Engineer: The target is the CRISPR-associated protein Cas6 C-terminal domain-containing protein from Rhodobacterales.

Target sequence: METAPQTGLARVLARPEIVDVQQLAAAWYDQTFTLRLEGAGQGVSADIGGHLRRSFLGALGRGASPEAQASRPCNWEPPCALDVFRREQLRGPKGDGLPKPYLIRAWRRGRDLCVMLRVVGMANDWSMAAVEALTLGIREILPWGRCVRGMSAPPVVAGRSLEIHEIAPEAVPKRVALRFLSPVDASGAPVPECPHSLLTRLIRRADAMSRWNGVALSHETGRDLARHAAGLDYDLTGLRLGHYQSPNRHGQLRRDPALFGRIVIGGDLAPLWPILQIGARCHVGRHAVEGLGAYRLDPVPGSG

Starting minibinder sequence: MELEIVDILDLSPEMKKELQKSYKEFRKLARKYGARLESQEVLKDANGNYIIAFTFRHKGRRYKLYLKDGEYEVEEIKD

This is the structural model for those sequences.
Amino acid sequence: METAPQTGLARVLARPEIVDVQQLAAAWYDQTFTLRLEGAGQGVSADIGGHLRRSFLGALGRGASPEAQASRPCNWEPPCALDVFRREQLRGPKGDGLPKPYLIRAWRRGRDLCVMLRVVGMANDWSMAAVEALTLGIREILPWGRCVRGMSAPPVVAGRSLEIHEIAPEAVPKRVALRFLSPVDASGAPVPECPHSLLTRLIRRADAMSRWNGVALSHETGRDLARHAAGLDYDLTGLRLGHYQSPNRHGQLRRDPALFGRIVIGGDLAPLWPILQIGARCHVGRHAVEGLGAYRLDPVPGSG
Amino acid sequence: MELEIVDILDLSPEMKKELQKSYKEFRKLARKYGARLESQEVLKDANGNYIIAFTFRHKGRRYKLYLKDGEYEVEEIKD
Repeated sequence: METAPQTGLARVLARPEIVDVQQLAAAWYDQTFTLRLEGAGQGVSADIGGHLRRSFLGALGRGASPEAQASRPCNWEPPCALDVFRREQLRGPKGDGLPKPYLIRAWRRGRDLCVMLRVVGMANDWSMAAVEALTLGIREILPWGRCVRGMSAPPVVAGRSLEIHEIAPEAVPKRVALRFLSPVDASGAPVPECPHSLLTRLIRRADAMSRWNGVALSHETGRDLARHAAGLDYDLTGLRLGHYQSPNRHGQLRRDPALFGRIVIGGDLAPLWPILQIGARCHVGRHAVEGLGAYRLDPVPGSG
Repeated sequence: MELEIVDILDLSPEMKKELQKSYKEFRKLARKYGARLESQEVLKDANGNYIIAFTFRHKGRRYKLYLKDGEYEVEEIKD
């Protein structure tokens, strides 16, 4: 097993406070930076999220330590931004790598392309470096001719915003719709046969991401939440199955299975409501960092 | 007394550090008093002085806090 923690950041991430699920959501915060790119919304590559992520990391590399550039732990204190955003900081209790503390998503707005960068928790100590890196990557690194048909030069940035988000307590409904804003990777997930498997993955992601906020669930709480999810009611009539294009590690585009549309969940949602709120901020499933698995929580008219 | 919004990418390294420091401090205070932070921005007054501004909600009301050289003012704003 790799001995990951060599920095003060890694030590903090290794020792979260164990909390209940309400406190997990109460500890959540992120900063979300949004750019609007003029004329870049027409003919955009299906892999635009991957291109944005790679150009972002490329830009971070320009100011990185030699160690981080070589994919080794940064020996600076504090570590450089590339180390924070690219390197697997530690493995979680189940051997999974700690998720990256950011997300990039792009979507069309009329003729324009909107791009968001969301930075989670304590990674926000590097948020300005991240914002600079996204902007620099867009302006100087991203291969626009391959990303947007007919576009040979970087687009003009027409708008910017920076928003802070925390999760507020809410009344818990009896039913809620998860409306997917981007494809949800369905590789290896037995949906629609086992719809609670999506929530099991979300519980694990919400727990792991929350280490960036200094908190985590006990193993027992995670198991209890997964068991609870299996007992909920799932209405799949709005769910559609399909595919999305995804590059493999060699850059070749593949067709991977995906979920689209929405899933309505009913029953005693209270134990899982904080997890659903966190998931709306950190996405669900594979390629969440590149914008897949985005969803909103929509009200469902009063059905009892 | 027009305040001009400053592009965060045009800030000096010192001002970028101050922006991040003020965010961390205000977030701690907001959480302590049950306030919900909504946005942060940098403004410039007519004399070229930088002001850090936070928009937040507390007990159902929205407020804007302006921070300049360690001094601050708060005003209630409408939705």

Analyst: Every structure and effect on binding discussed here comes from computation rather than experiment.

Engineer: What does Y23→F do in the binder's first helix?

Analyst: The predicted effect is positive, and this variant becomes the reference. The starting design has no reliable placement on the target, whereas F23 settles against target Y29, Q31 and I164. The replacement removes only a hydroxyl, so this partly hydrophobic patch may prefer a ring without a polar tip.

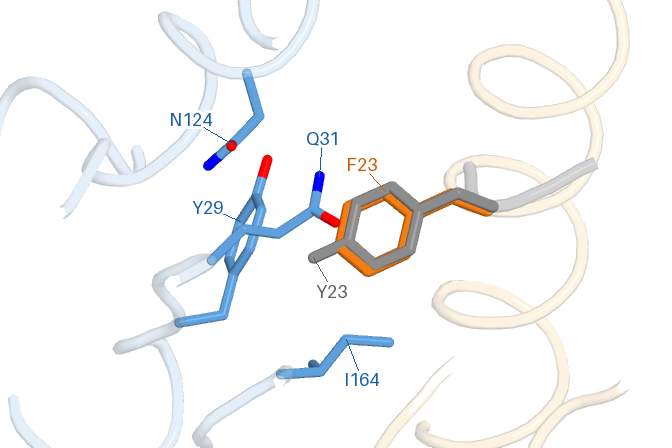
Binder Y23→F, with the old side chain gray, the new one orange, and target Y29, Q31, N124 and I164 blue. Throughout, dashed lines are the polar contacts of just the one model drawn; the description keeps to bonds found in a majority of the models.

Engineer: How about F23→W at the same position?

Analyst: It is expected to reduce affinity, so F23 stays. With tryptophan, the binder can no longer be placed with confidence. Tyrosine and tryptophan are both larger than phenylalanine and both carry a polar group, so size or polarity could be the obstacle.

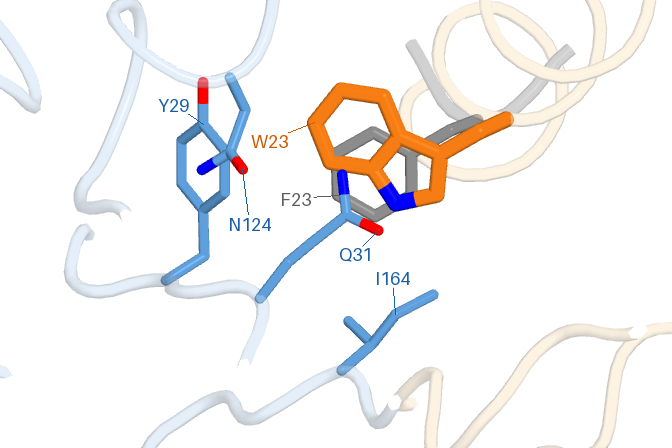
Binder F23→W beside target Y29, Q31, N124 and I164.

Engineer: One helical turn along, what happens with R27→M?

Analyst: The predicted effect is strongly negative. In the reference, R27 forms a salt bridge with target E166, hydrogen-bonds to the backbone of target A27 and lies against target Y29. Methionine can supply neither polar interaction, which probably explains why no convincing complex emerges.

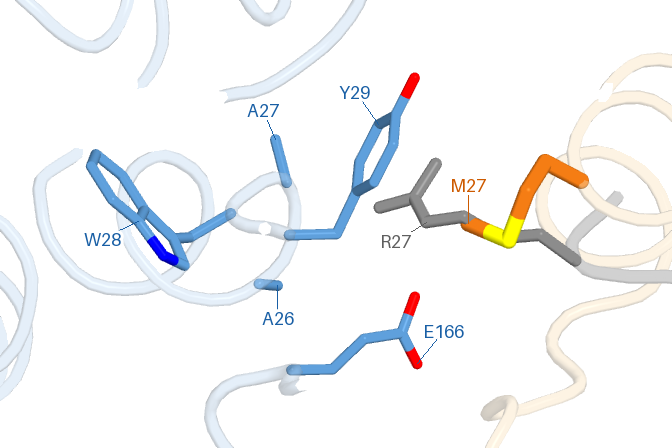
Binder R27→M with target A26, A27, W28, Y29 and E166.

Engineer: And L37→N, in the binder's first strand?

Analyst: Predicted affinity falls. L37 rests on target I164 and makes a backbone hydrogen bond to target E166. Asparagine still touches I164, but that bond disappears, as does one from binder Q20 to the backbone of target M128. A hydrophobic side chain may seat this strand better.

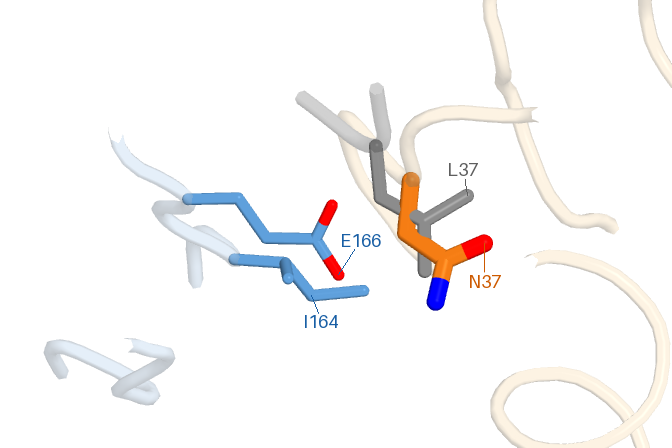
Binder L37→N beside target I164 and E166.

Engineer: What does L37→K give?

Analyst: A large expected reduction in affinity, so leucine stays. The variant has no dependable bound arrangement. As with asparagine, I infer that a polar group is a poor match for target I164, and a charge would be especially costly to bury.

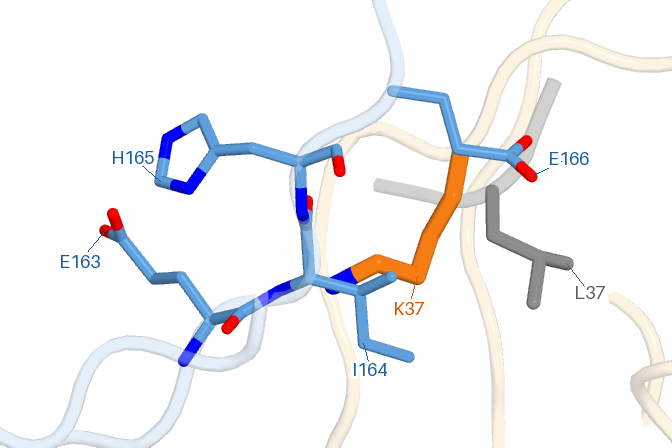
Binder L37→K laid onto the earlier design's pose, with target E163, I164, H165 and E166.

Engineer: Suppose the loop replacements D7→W and L9→T come together with L37→H.

Analyst: Their predicted effect is strongly negative, and none is kept. In the reference, D7 forms a salt bridge with target R160, L9 contacts target T135 and R160, and L37 meets target I164. The variant's placement is uncertain. Histidine fits the pattern of polar residues faring poorly at position 37, but the three effects cannot be separated.

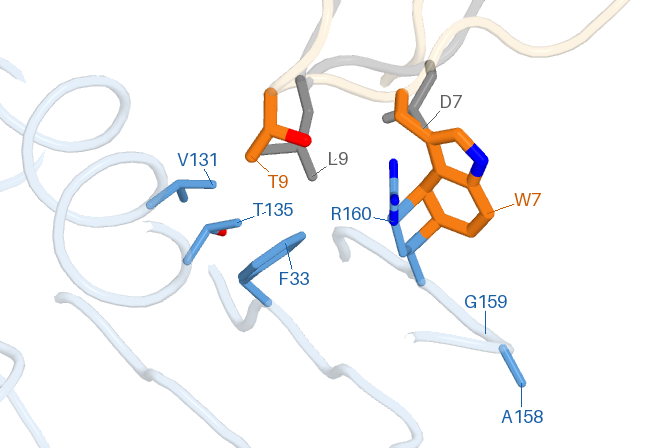
Binder L9→T and D7→W with target F33, V131, T135, A158, G159 and R160.

Engineer: What about I5→P, in the loop near the binder's N terminus?

Analyst: This is expected to enhance affinity, and it joins F23 in the reference. Neither residue holds a steady contact with the target at this stage. Elsewhere, binder L19 now meets target M128, and binder Q20 gains a hydrogen bond to the backbone of target S127. Proline restricts the backbone, so it may help indirectly by shaping the loop.

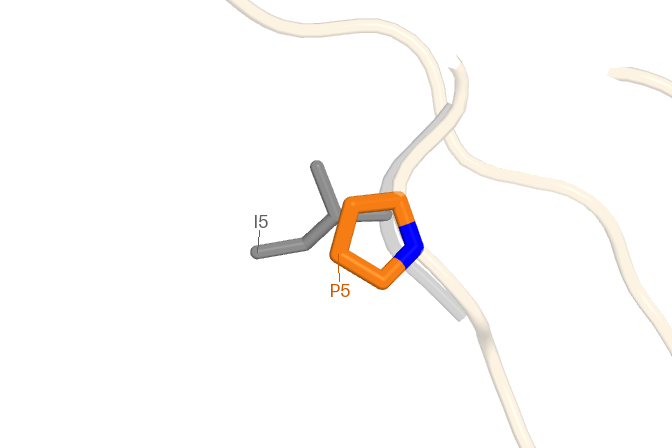
Binder I5→P, with no target residue close enough to be drawn.

Engineer: Back in the helix, how does K16→V fare?

Analyst: Its predicted effect is negative, so K16 remains. Valine keeps the contact with target M128 but gives up the salt bridge to target E132. Binder L19 also leaves M128, and binder Q20 loses its bonds to the target backbone at S127 and M128. The charge pair may help hold this stretch of helix in place.

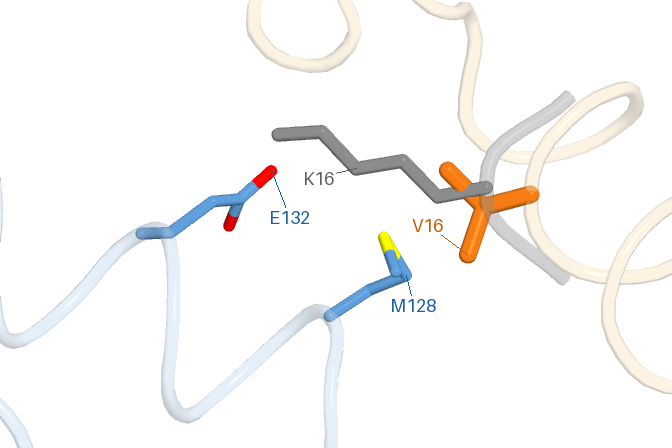
Binder K16→V beside target M128 and E132.

Engineer: D7→E keeps the charge and adds a carbon. What follows?

Analyst: Predicted affinity is essentially unchanged, and the reference keeps D7. Glutamate loses the salt bridge to target R160. Binder L9 gains a contact with target F33, while binder I8 and Q20 lose theirs with target L162 and S127, respectively. The salt bridge appears dispensable here.

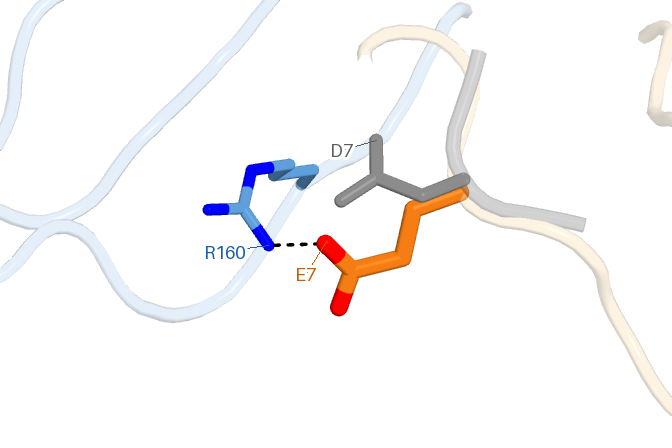
Binder D7→E near target R160.

Engineer: And L9→E in that loop?

Analyst: It is expected to reduce affinity and is set aside. Glutamate forms a salt bridge with target R160 but loses leucine's packing against target T135. Hydrogen bonds from binder Q20 to target S127 and M128 also go, along with that from binder L37 to target E166. The new charge pair apparently cannot repay those losses.

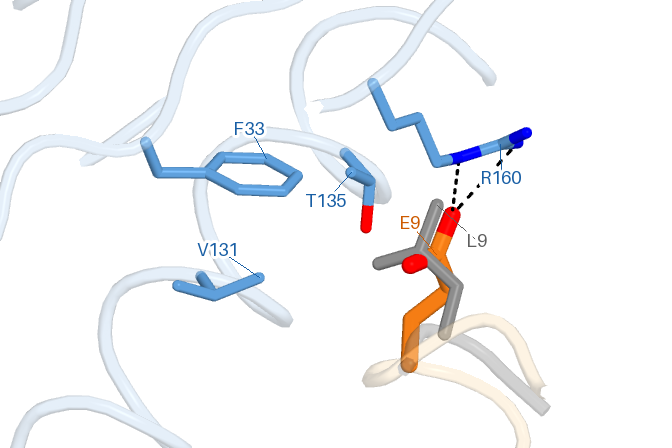
Binder L9→E with target F33, V131, T135 and R160.

Engineer: What comes of combining E2→K near the N terminus, L19→F in the helix and S39→E in the strand?

Analyst: The predicted effect is strongly positive, and all three enter the reference. Position 2 has no lasting target contact either way. The larger F19 keeps target M128 and also reaches target L162. Where S39 only grazes the target strand, E39 lies against target S161 and hydrogen-bonds to it.

Binder Q40 trades a hydrogen bond to target Q31 for backbone pairing with target L162, and binder E41 meets S161. Binder L9 gains target V131, while it and D7 stop packing against target R160. This variant alone cannot apportion the credit.

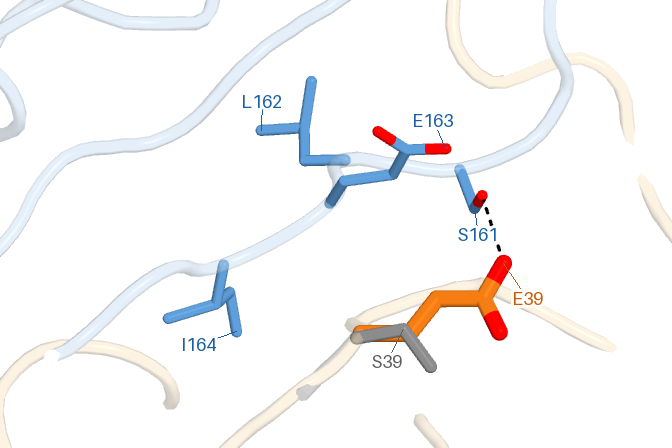
Binder S39→E beside target S161, L162, E163 and I164.

Engineer: How does the helix respond to K24→R?

Analyst: Affinity is predicted to drop, so lysine stays. Arginine preserves the salt bridge with target D125 but no longer packs against it. Binder Q20 loses its bond to target S127, and binder E41 its contact with target S161. Side-chain shape seems to matter here as well as charge.

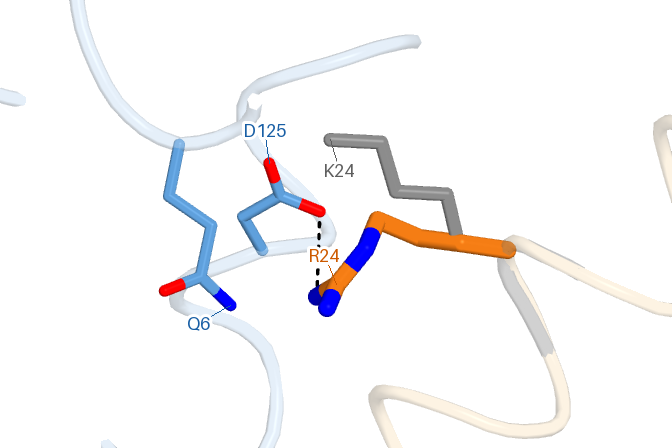
Binder K24→R with target Q6 and D125.

Engineer: What if E39→S restores the serine, leaving K2 and F19 in place?

Analyst: The predicted effect is negative, and E39 is retained. Serine loses the hydrogen bond to target S161 and only brushes target L162 and I164. Binder Q40 no longer pairs with L162, and binder I8 and Q20 lose target F33 and S127, respectively, although binder D7 regains packing with target R160. This isolates a contribution from E39, perhaps through aligning the strands, without showing that it explains the whole earlier gain.

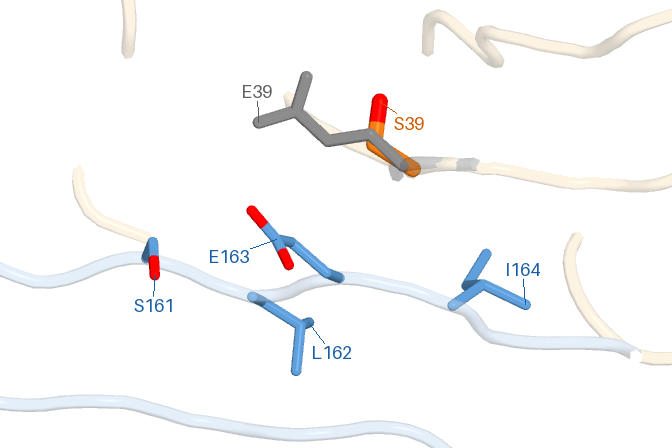
Binder E39→S beside target S161, L162, E163 and I164.

Engineer: Further along the strand, what does V42→A do?

Analyst: Enhanced affinity is expected, making this the reference. Valine has no stable target contact, and alanine only skims target R160. Binder F23 adds a contact with target N124. A smaller side chain might let the binder settle differently, but the local contacts offer little explanation.

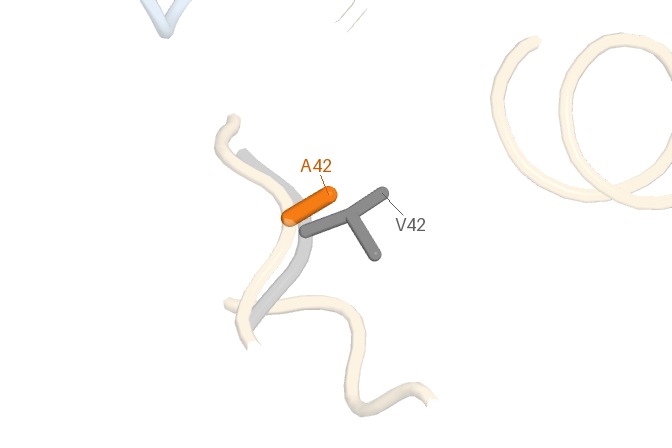
Binder V42→A, with no target residue near enough to be drawn.

Engineer: And its neighbor, L43→F?

Analyst: The predicted effect is neutral, so L43 stays. Neither side chain engages the target steadily, which may be why the added ring makes little difference.

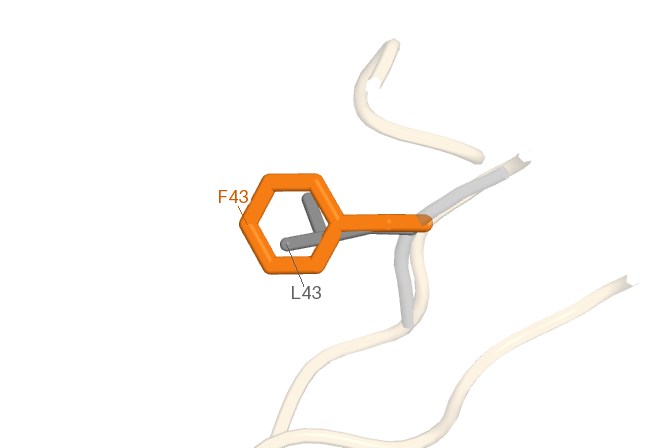
Binder L43→F, with no target residue within drawing range.

Engineer: What about K24→R and R31→K in the helix, with K78→E near the C terminus?

Analyst: Together they are expected to reduce affinity, and the reference stands. R24 touches target D125 but lacks the salt bridge. K31 loses arginine's faint contact with target A26 and A27, and position 78 has no steady partner in either design. Binder Q20 gains hydrogen bonds to target N124 and S127 but stops packing against target W126. The result agrees with K24→R alone, though the other replacements may contribute.

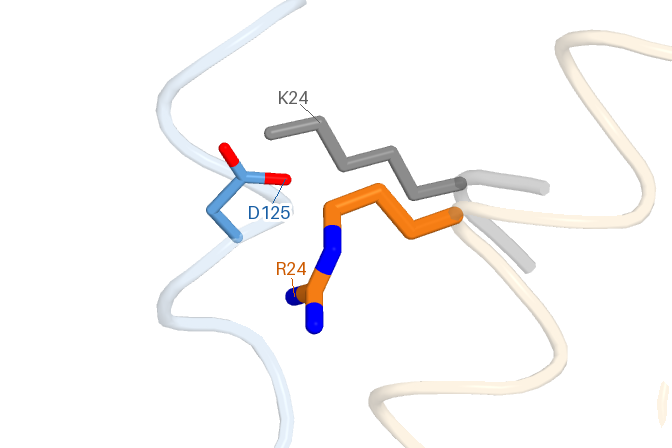
Binder K24→R beside target D125.

Engineer: Which design comes out best overall?

Analyst: The one carrying E2→K, I5→P, L19→F, Y23→F, S39→E and V42→A. It has a confidently modelled interface and is predicted to bind far better than the start.

Its sequence: MKLEPVDILDLSPEMKKEFQKSFKEFRKLARKYGARLEEQEALKDANGNYIIAFTFRHKGRRYKLYLKDGEYEVEEIKD

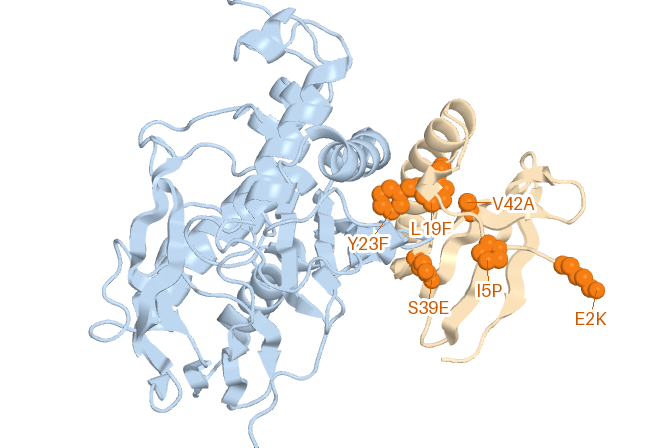
The final complex, with the target pale blue, the binder pale orange and side chains that differ from the start as orange spheres.

Engineer: So what does this target want from a binder?

Analyst: The predictions favor hydrophobic packing flanked by charge pairs. On the binder's helix, F23 fits against target Y29, Q31, N124 and I164, while F19 covers target M128 and L162. Binder K16, K24 and R27 pair with target E132, D125 and E166, respectively, and binder Q20 hydrogen-bonds to the target backbone at D125, S127 and M128.

The binder's strand pairs through the backbones of E38 and Q40 with target I164 and L162. It does best with leucine at 37, glutamate at 39 to reach target S161, and a small alanine at 42. In the loop, the predictions favor P5, which now touches target R160, and hydrophobic L9 against target V131 and T135, with binder I8 resting on target F33, M128 and L162.

They disfavor tyrosine or tryptophan at binder position 23, polar residues at 37, glutamate at 9, and uncharged replacements at 16 or 27. Even arginine for lysine at 24 lowers predicted affinity, so a matching charge also needs a side chain that fits.